# A helical minibinder against a ketosteroid isomerase-like protein

The target is a ketosteroid isomerase-like protein from Bacteroidota.

Target sequence: MGNKTITDMIIALETAALERWNNGDPSGYLAIYDEEFTYFDPFQEKRLDGFGQIKELYERLRGGAKVDRYEMINPVVQHAGEMAVLTYNLLSYSGDDVYKWNCTEVYKWIAEEQWKIIHNHWSLIKPLG

The binder is a 63-residue minibinder, starting from this sequence: MTDEEIKAEADRILDGMTTEEKLDLAFFLLMSGAKVEKKYPSPESKRLVKQLKKRLMKRLFGR

The two are predicted to dock like this:
Amino acid sequence: MGNKTITDMIIALETAALERWNNGDPSGYLAIYDEEFTYFDPFQEKRLDGFGQIKELYERLRGGAKVDRYEMINPVVQHAGEMAVLTYNLLSYSGDDVYKWNCTEVYKWIAEEQWKIIHNHWSLIKPLG
Amino acid sequence: MTDEEIKAEADRILDGMTTEEKLDLAFFLLMSGAKVEKKYPSPESKRLVKQLKKRLMKRLFGR
């Protein structure tokens, strides 16, 4: 199988979604989230379940976010069958601030020949001081 | 404003918030990278936002 091709496709999907996110447009991610999506980040006290909950969260940020640049560090895609896992570290720059994150995303191949994200987990690498 | 005055203002703002409100603000400022400079464009506002980010991390995560 074209393992490099799946890797390239998934990284391109994440890159496109992240670029839109970083310019205040959550629709990049929302367009590739599955209906039965699940989600963690450090600021949600419980797992978010389903597209409706993540859409409600993400739409509150529309037009407000603007990241000066980002670096997707050492992305790796591991896949088997119709499932793939993307992991990477993110450096996100805004003004003088740098935020460091770990990202895990699980993708599933959907019948319409597209990859969609079924799970996303963000953890914060806490800045010191 | 002095650095100490900026820090005190950040504390006053956060003291007026519930934990849920602080988590929402932290998501907005830290996760999304949102620019509050459009709402408060002064150099003092940038300094205040920086202190809010730091104090949110300490109050919410004990660091």
């Amino acid at each position: 199988m074209g393992n490099k091709t799946i890797t390239d496709m998934i990284i391109a999907l994440e890159t496109a979604a992240l670029e839109r996110w970083n310019n205040g447009d959550p629709s990049g991610y929302l367009a590739i989230y599955d209906e039965e999506f699940t989600y963690f980040d450090p600021f949600q006290e419980k797992r978010l379940d389903g597209f409706g909950q993540i859409k409600e969260l993400y739409e509150r940020l529309r037009g407000g976010a603007k990241v000066d640049r980002y670096e997707m560090i050492n992305p790796v895609v591991q896949h088997a069958g119709e499932m793939a896992v993307l992991t990477y570290n993110l450096l996100s720059y805004s003004g003088d601030d740098v935020y460091k994150w770990n990202c895990t995303e699980v993708y599933k191949w959907i019948a319409e020949e597209q990859w969609k994200i079924i799970h996303n987990h963000w953890s914060l690498i806490k800045p010191l001081g | 404003m002095t650095d100490e005055e900026i820090k005190a203002e950040a504390d006053r703002i956060l003291d007026g918030m519930t934990t849920e409100e602080k988590l929402d603000l932290a998501f907005f400022l830290l996760m999304s990278g949102a620019k509050v400079e459009k709402k408060y464009p002064s150099p003092e506002s940038k300094r205040l936002v920086k202190q809010l980010k730091k104090r949110l991390m300490k109050r919410l995560f004990g660091r």

The site on the target centres on Phe43, a loop residue that forms a hydrophobic surface with Pro42, Leu57, Leu61, Tyr99, Trp101 and Leu124. Charged target residues, including Glu45, Arg60, Lys66, Asp68 and Asp97, border it. The binder lays its second helix across this surface, with further contacts from its third and fourth helices.

All structures and outcomes here are computed, so statements about binding describe the quality of a predicted interface, untested by experiment. Each candidate is made from, and compared with, the best design so far, called the baseline.

## The face of helix 2

The first candidate, Phe27Gln, gives a predicted loss. In the baseline, the binder's Phe27 lies against target Asp41, Phe43, Leu57, Tyr58 and Leu61. Glutamine brings a polar amide to this largely nonpolar patch, but the candidate cannot be placed reliably on the target, so the cause of the loss is uncertain. Phe27 stays.

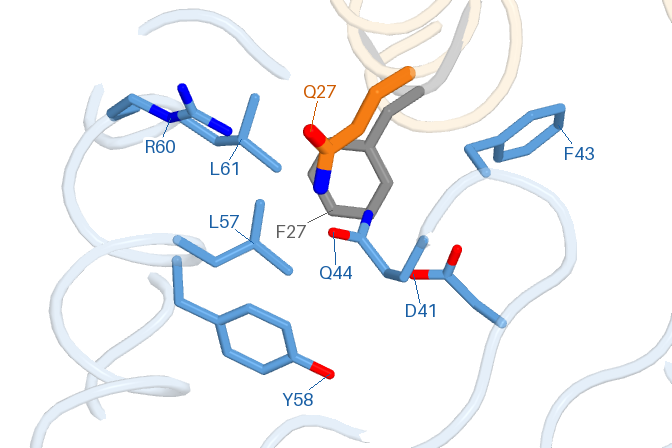
Phe27Gln laid onto the baseline pose, with the old side chain in gray, the new one in orange, and target residues including Phe43, Leu57 and Leu61 in blue. Only one of the repeated predictions is pictured each time, with dashes for its possible hydrogen bonds; the discussion ignores those that don't recur across predictions.

Leu23Ala also lowers predicted affinity. One turn earlier on the helix, the leucine covers target Phe43 and Glu45. Alanine probably provides too little surface to do the same, although again there is no trustworthy pose to inspect. The baseline is unchanged.

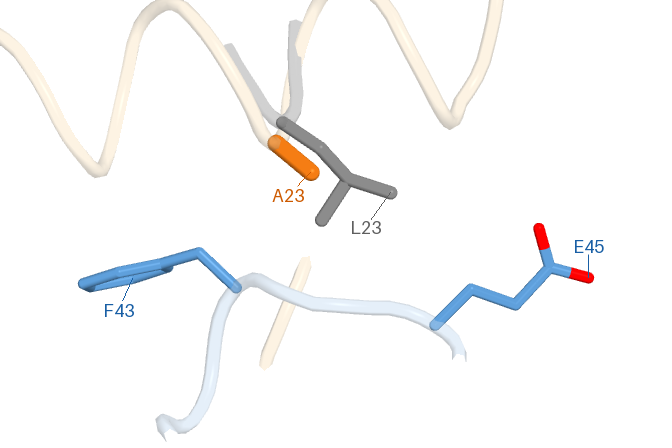
Leu23Ala beside target Phe43 and Glu45.

## The C-terminus and the flanking helices

Arg63Gln, at the binder's last residue, brings a predicted gain. The arginine only grazes target Lys126 and the glutamine has no lasting partner, so local contacts do not explain the result. The whole pose shifts, however: binder Met31 reaches target Trp21 and Leu61, and binder Gly33 forms a main-chain hydrogen bond with target Gly64. In exchange, binder Asp24 loses its salt bridge to target Arg60, and binder Phe27 leaves target Asp41 and Tyr58. This candidate becomes the baseline.

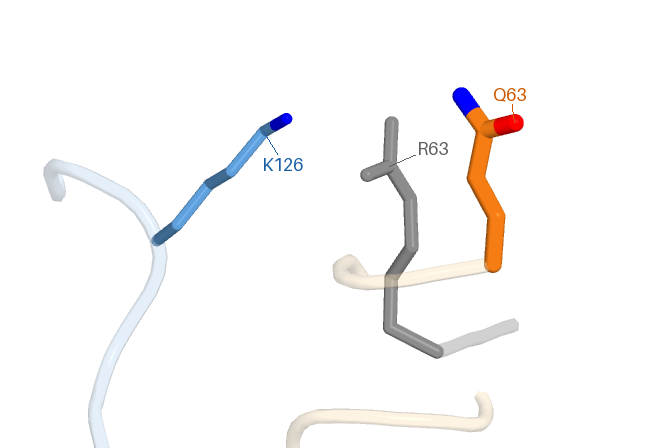
Arg63Gln near target Lys126.

In helix 3, Lys35Gln is predicted to be damaging. In the shifted pose, the lysine rests on target Gly64 and hydrogen-bonds to the backbone of target Arg60 and Arg62. Glutamine keeps only the Gly64 contact. A long side chain ending in an ammonium group seems better suited to the carbonyls of this loop, and Lys35 is retained.

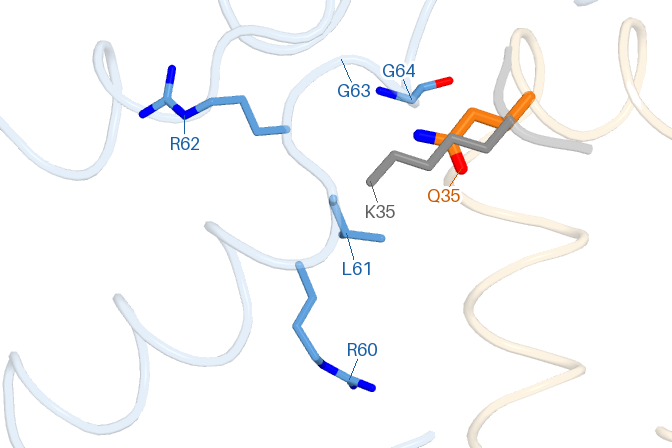
Lys35Gln against the target segment from Arg60 to Gly64.

Predicted affinity is lower with Phe61Ile, at the end of helix 4. The phenyl ring sits against target Pro42 and Phe43, whereas isoleucine touches Phe43 and Leu124. Aromatic rings stack well on proline, and losing that pairing may outweigh a new contact between binder Leu30 and target Phe43. The substitution is dropped.

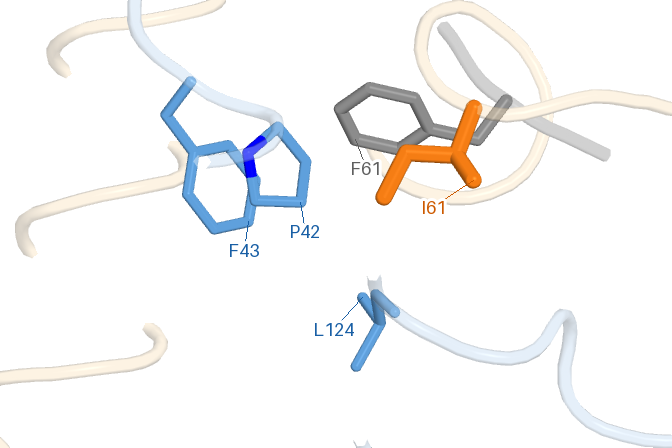
Phe61Ile with target Pro42, Phe43 and Leu124.

Lys53Gln, earlier in helix 4, is a predicted loss. The lysine forms a salt bridge with target Asp97 and a hydrogen bond with Tyr99, while the shorter, neutral glutamine scarcely reaches either. Binder Asp24 regains target Arg60 and binder Leu30 meets target Phe43, but these apparently do not compensate. The baseline keeps its lysine.

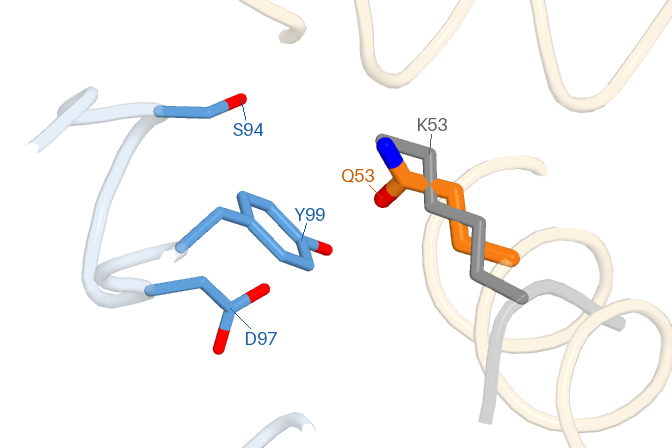
Lys53Gln facing target Ser94, Asp97 and Tyr99.

## Between target Phe43 and Tyr99

Leu30Ile, in helix 2, is predicted to be advantageous. In the baseline the leucine contacts only target Tyr99; isoleucine spans Tyr99 and Phe43, and the neighbouring binder Met31 also settles against Phe43. The two side chains are the same size, so the benefit probably comes from shape, with branching nearer the backbone fitting these rings better. Ile30 is carried forward with Gln63.

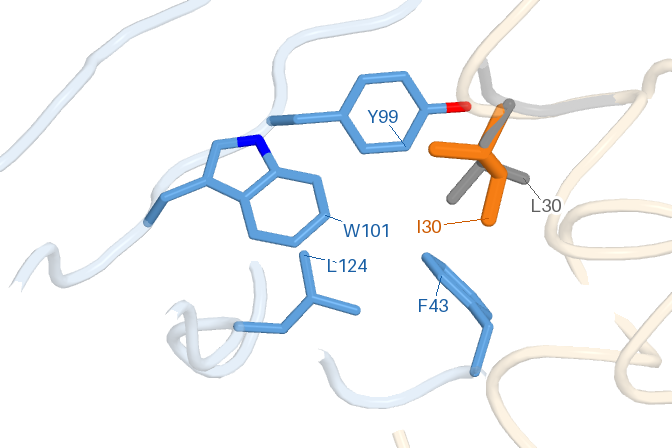
Leu30Ile among target Phe43, Tyr99, Trp101 and Leu124.

Ile30Trp produces a large predicted loss. Tryptophan still touches target Phe43 and Tyr99 and adds Leu124, while binder Lys53 picks up a hydrogen bond to target Tyr99, so the contacts alone do not account for it. The indole may simply be too bulky to let the helix sit comfortably. Isoleucine stays.

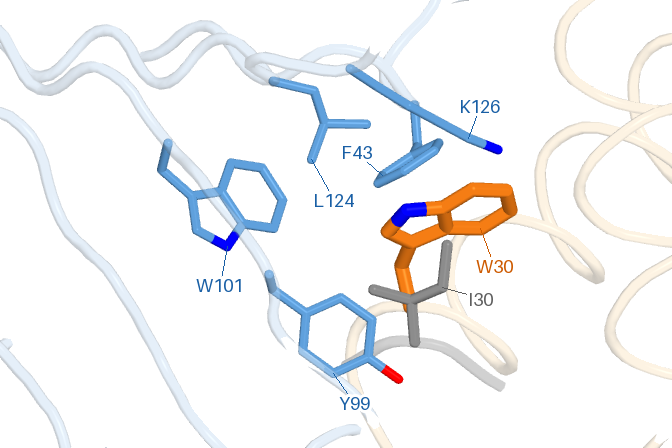
Ile30Trp with target Phe43, Tyr99, Trp101, Leu124 and Lys126.

## The end of helix 4

Gly62Asn leaves predicted affinity about where it was. This position lies in the binder's terminal loop, and neither residue makes a persistent contact with the target, which fits the neutral result. The substitution is not adopted.

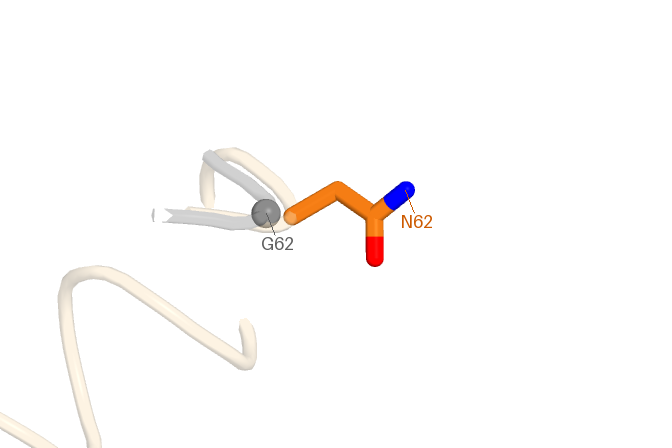
Gly62Asn, with no target residue close enough to be drawn.

Phe61Tyr is predicted to be tolerated, with no clear gain. Tyrosine keeps a ring against target Pro42 and adds a hydrogen bond to that residue's backbone, but gives up target Phe43. Elsewhere, binder Lys53 hydrogen-bonds to target Tyr99. The exchange appears roughly even, and the baseline keeps phenylalanine.

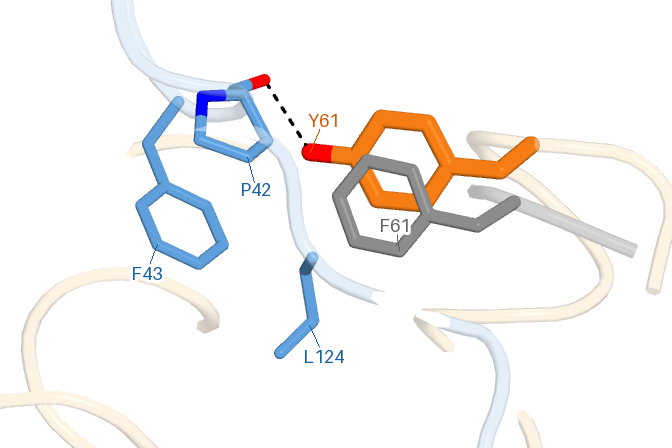
Phe61Tyr beside target Pro42, Phe43 and Leu124.

With Phe61Lys, predicted affinity falls. The lysine leaves both target Pro42 and Phe43 and lies against Pro127 instead. Taken with isoleucine and tyrosine, this suggests that the position is best served by an aromatic ring on Pro42, since the two substitutions that abandon the proline both rank lower. Phe61 remains in the binder.

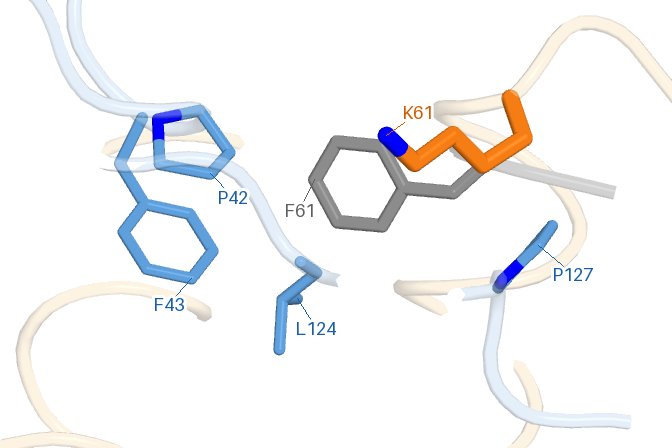
Phe61Lys with target Pro42, Phe43, Leu124 and Pro127.

## The target loops at Gly64 and Phe43

Lys35Tyr is predicted to be damaging. The ring lies on target Gly63 and Gly64, but the lysine's hydrogen bonds to the backbone of target Arg60 and Arg62 disappear, as they do with glutamine. The pose also moves. Binder Asp24, Phe27 and Phe28 gain target Arg60, Asp41 and Leu61, respectively, while binder Met31 loses target Leu61, and binder Ser32 and Gly33 let go of target Gly64. Lys35 may help hold the binder in register with this loop, and it is kept.

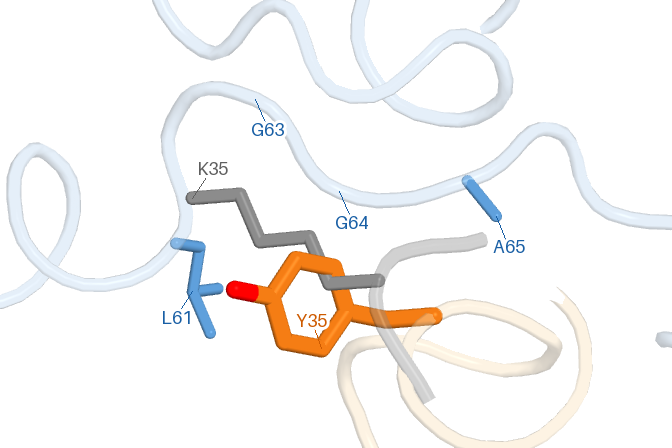
Lys35Tyr near target Leu61, Gly63, Gly64 and Ala65, with the old binder laid onto the new pose.

Leu23Ala, now made on the baseline carrying Leu30Ile/Arg63Gln, is again a predicted loss. This time the pose can be read: alanine still touches target Phe43 but no longer reaches Glu45. That supports the idea that leucine's length is useful along this loop, and the leucine stays.

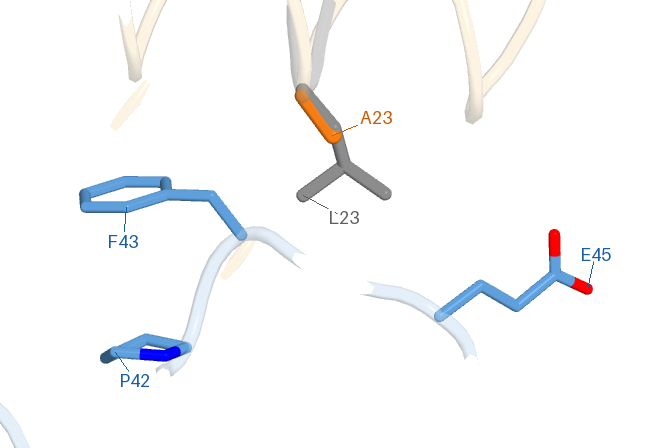
Leu23Ala with target Pro42, Phe43 and Glu45.

Gly33Arg, at the start of helix 3, raises predicted affinity. Glycine offers only its main-chain hydrogen bond to target Gly64. Arginine preserves that bond, lies along target Lys66 and Ser94, hydrogen-bonds to Ser94 and the Lys66 backbone, and forms a salt bridge with target Asp68. Its charge comes close to that of Lys66, which in turn gains a salt bridge with binder Glu37. Either the added contacts or the replacement of a flexible glycine could contribute. Arg33 joins the baseline.

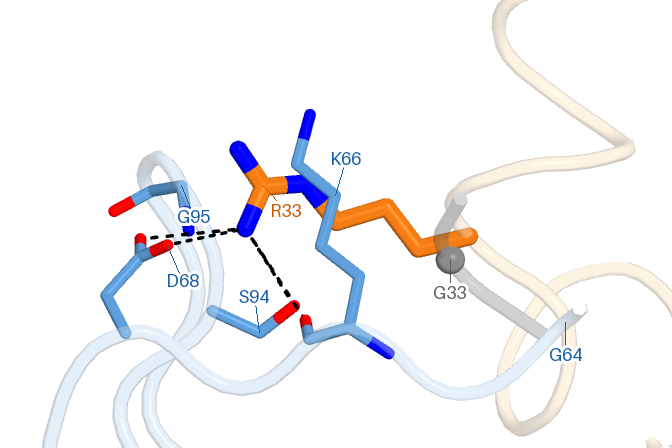
Gly33Arg among target Gly64, Lys66, Asp68 and Ser94.

## The rim of the site

Met57Val, in helix 4, makes little predicted difference. Methionine lies against target Leu124 and Leu128, whereas valine touches Pro127. One hydrophobic contact near the target's C-terminus seems able to stand in for another. The baseline retains methionine.

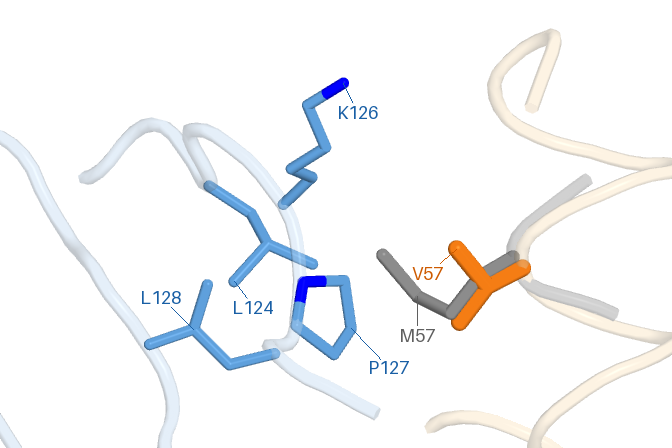
Met57Val beside target Leu124, Lys126, Pro127 and Leu128.

Arg33Pro is predicted to be tolerated, ranking about level with the baseline. Proline merely brushes target Gly64, Ala65, Lys66 and Ser94, with none of arginine's hydrogen bonds or its salt bridge. Binder Ala34 and Glu37 also lose target Lys66, although binder Phe61 gains target Leu124. Arginine's polar network is therefore unlikely to be the only explanation for its advantage over glycine. Both arginine and proline restrict the backbone more than glycine does, which may steady the start of the helix. Arg33 is kept.

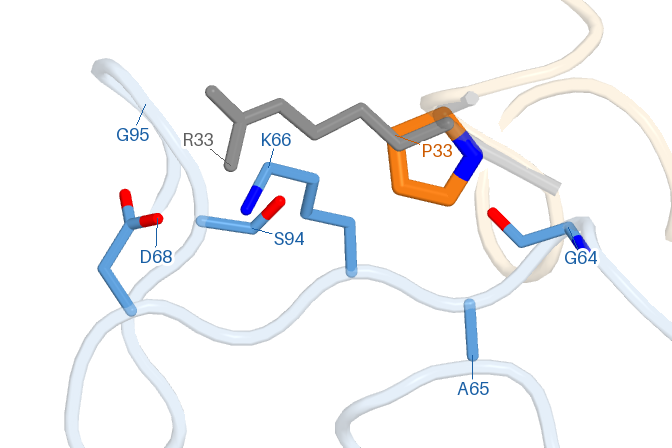
Arg33Pro with target Gly64, Ala65, Lys66, Asp68 and Ser94.

Predicted affinity is far lower with Lys53Tyr. The lysine pairs with target Asp97, hydrogen-bonds to Tyr99 and lies against Leu128; tyrosine only leans on Tyr99. Binder Arg33 switches its salt bridge from target Asp68 to Asp97 and loses its bond to the Lys66 backbone, while binder Met31 gains a main-chain hydrogen bond with target Ala65. Loss of the positive charge is common to both substitutions at position 53, and the ring's bulk may add to the cost here. The candidate is set aside.

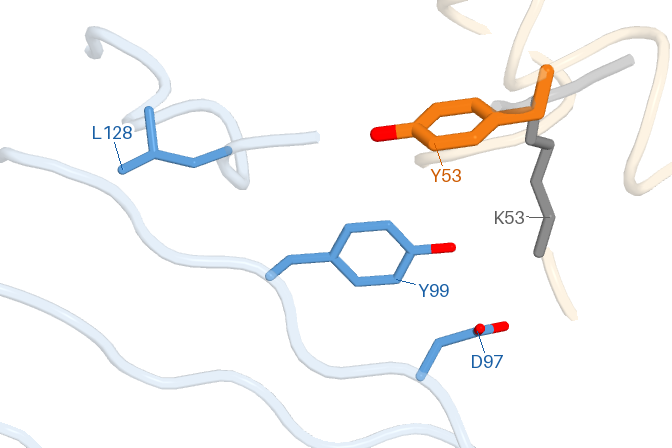
Lys53Tyr facing target Asp97, Tyr99 and Leu128.

## The middle of helix 2

Phe27Ser leaves predicted affinity essentially unchanged. In this baseline the ring contacts target Phe43, Leu57 and Leu61, and serine keeps only Phe43, so the contacts do not explain the tolerance. Nor can the earlier loss with glutamine mean that polar residues are always excluded. Serine is smaller, and the baseline has since shifted and acquired other contacts, either of which might matter. Phenylalanine stays.

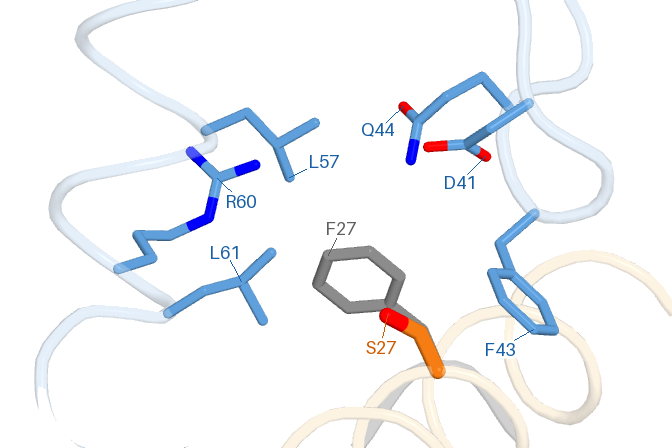
Phe27Ser with target residues including Phe43, Leu57 and Leu61.

## The whole interface

The best design of the series carries Leu30Ile/Gly33Arg/Arg63Gln. It ranks far above the start, and its interface is predicted with confidence.

Final sequence: MTDEEIKAEADRILDGMTTEEKLDLAFFLIMSRAKVEKKYPSPESKRLVKQLKKRLMKRLFGQ

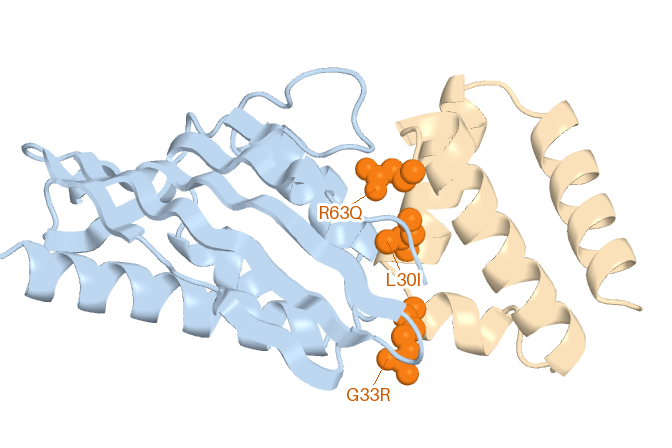
The final complex, with the target in pale blue, the binder in pale orange, and the side chains of Leu30Ile/Gly33Arg/Arg63Gln as orange spheres.

The predictions favor a binder that surrounds target Phe43 with well-fitted hydrophobic side chains, here Leu23, Ala26, Phe27, Ile30, Met31 and Phe61. Binder position 23 does better with leucine's reach than with alanine, position 30 prefers isoleucine to leucine, and position 61 wants an aromatic ring against target Pro42. Binder Ala26 and Met31 are never varied, so their preferences remain open.

Around that centre, the predictions favor lysine at binder position 53, paired with target Asp97, and at position 35, bonded to the backbone of target Arg60 and Arg62. At binder position 33, arginine outranks glycine and proline does about as well as arginine. At the binder's C-terminus, glutamine is preferred to arginine, possibly through its effect on the pose. Binder positions 57 and 62 accept the substitutions tried, as does position 27 with serine in the final background.

The changes to avoid in the binder are tryptophan at position 30 and tyrosine at 53 above all, followed by the other replacements of Lys35 or Lys53, shortening Leu23, and removing the ring at 61. Glutamine at 27 is also unfavorable, at least in the starting design. Added contacts alone are a poor guide to predicted affinity here, since a side chain can touch more of the target and still rank far lower.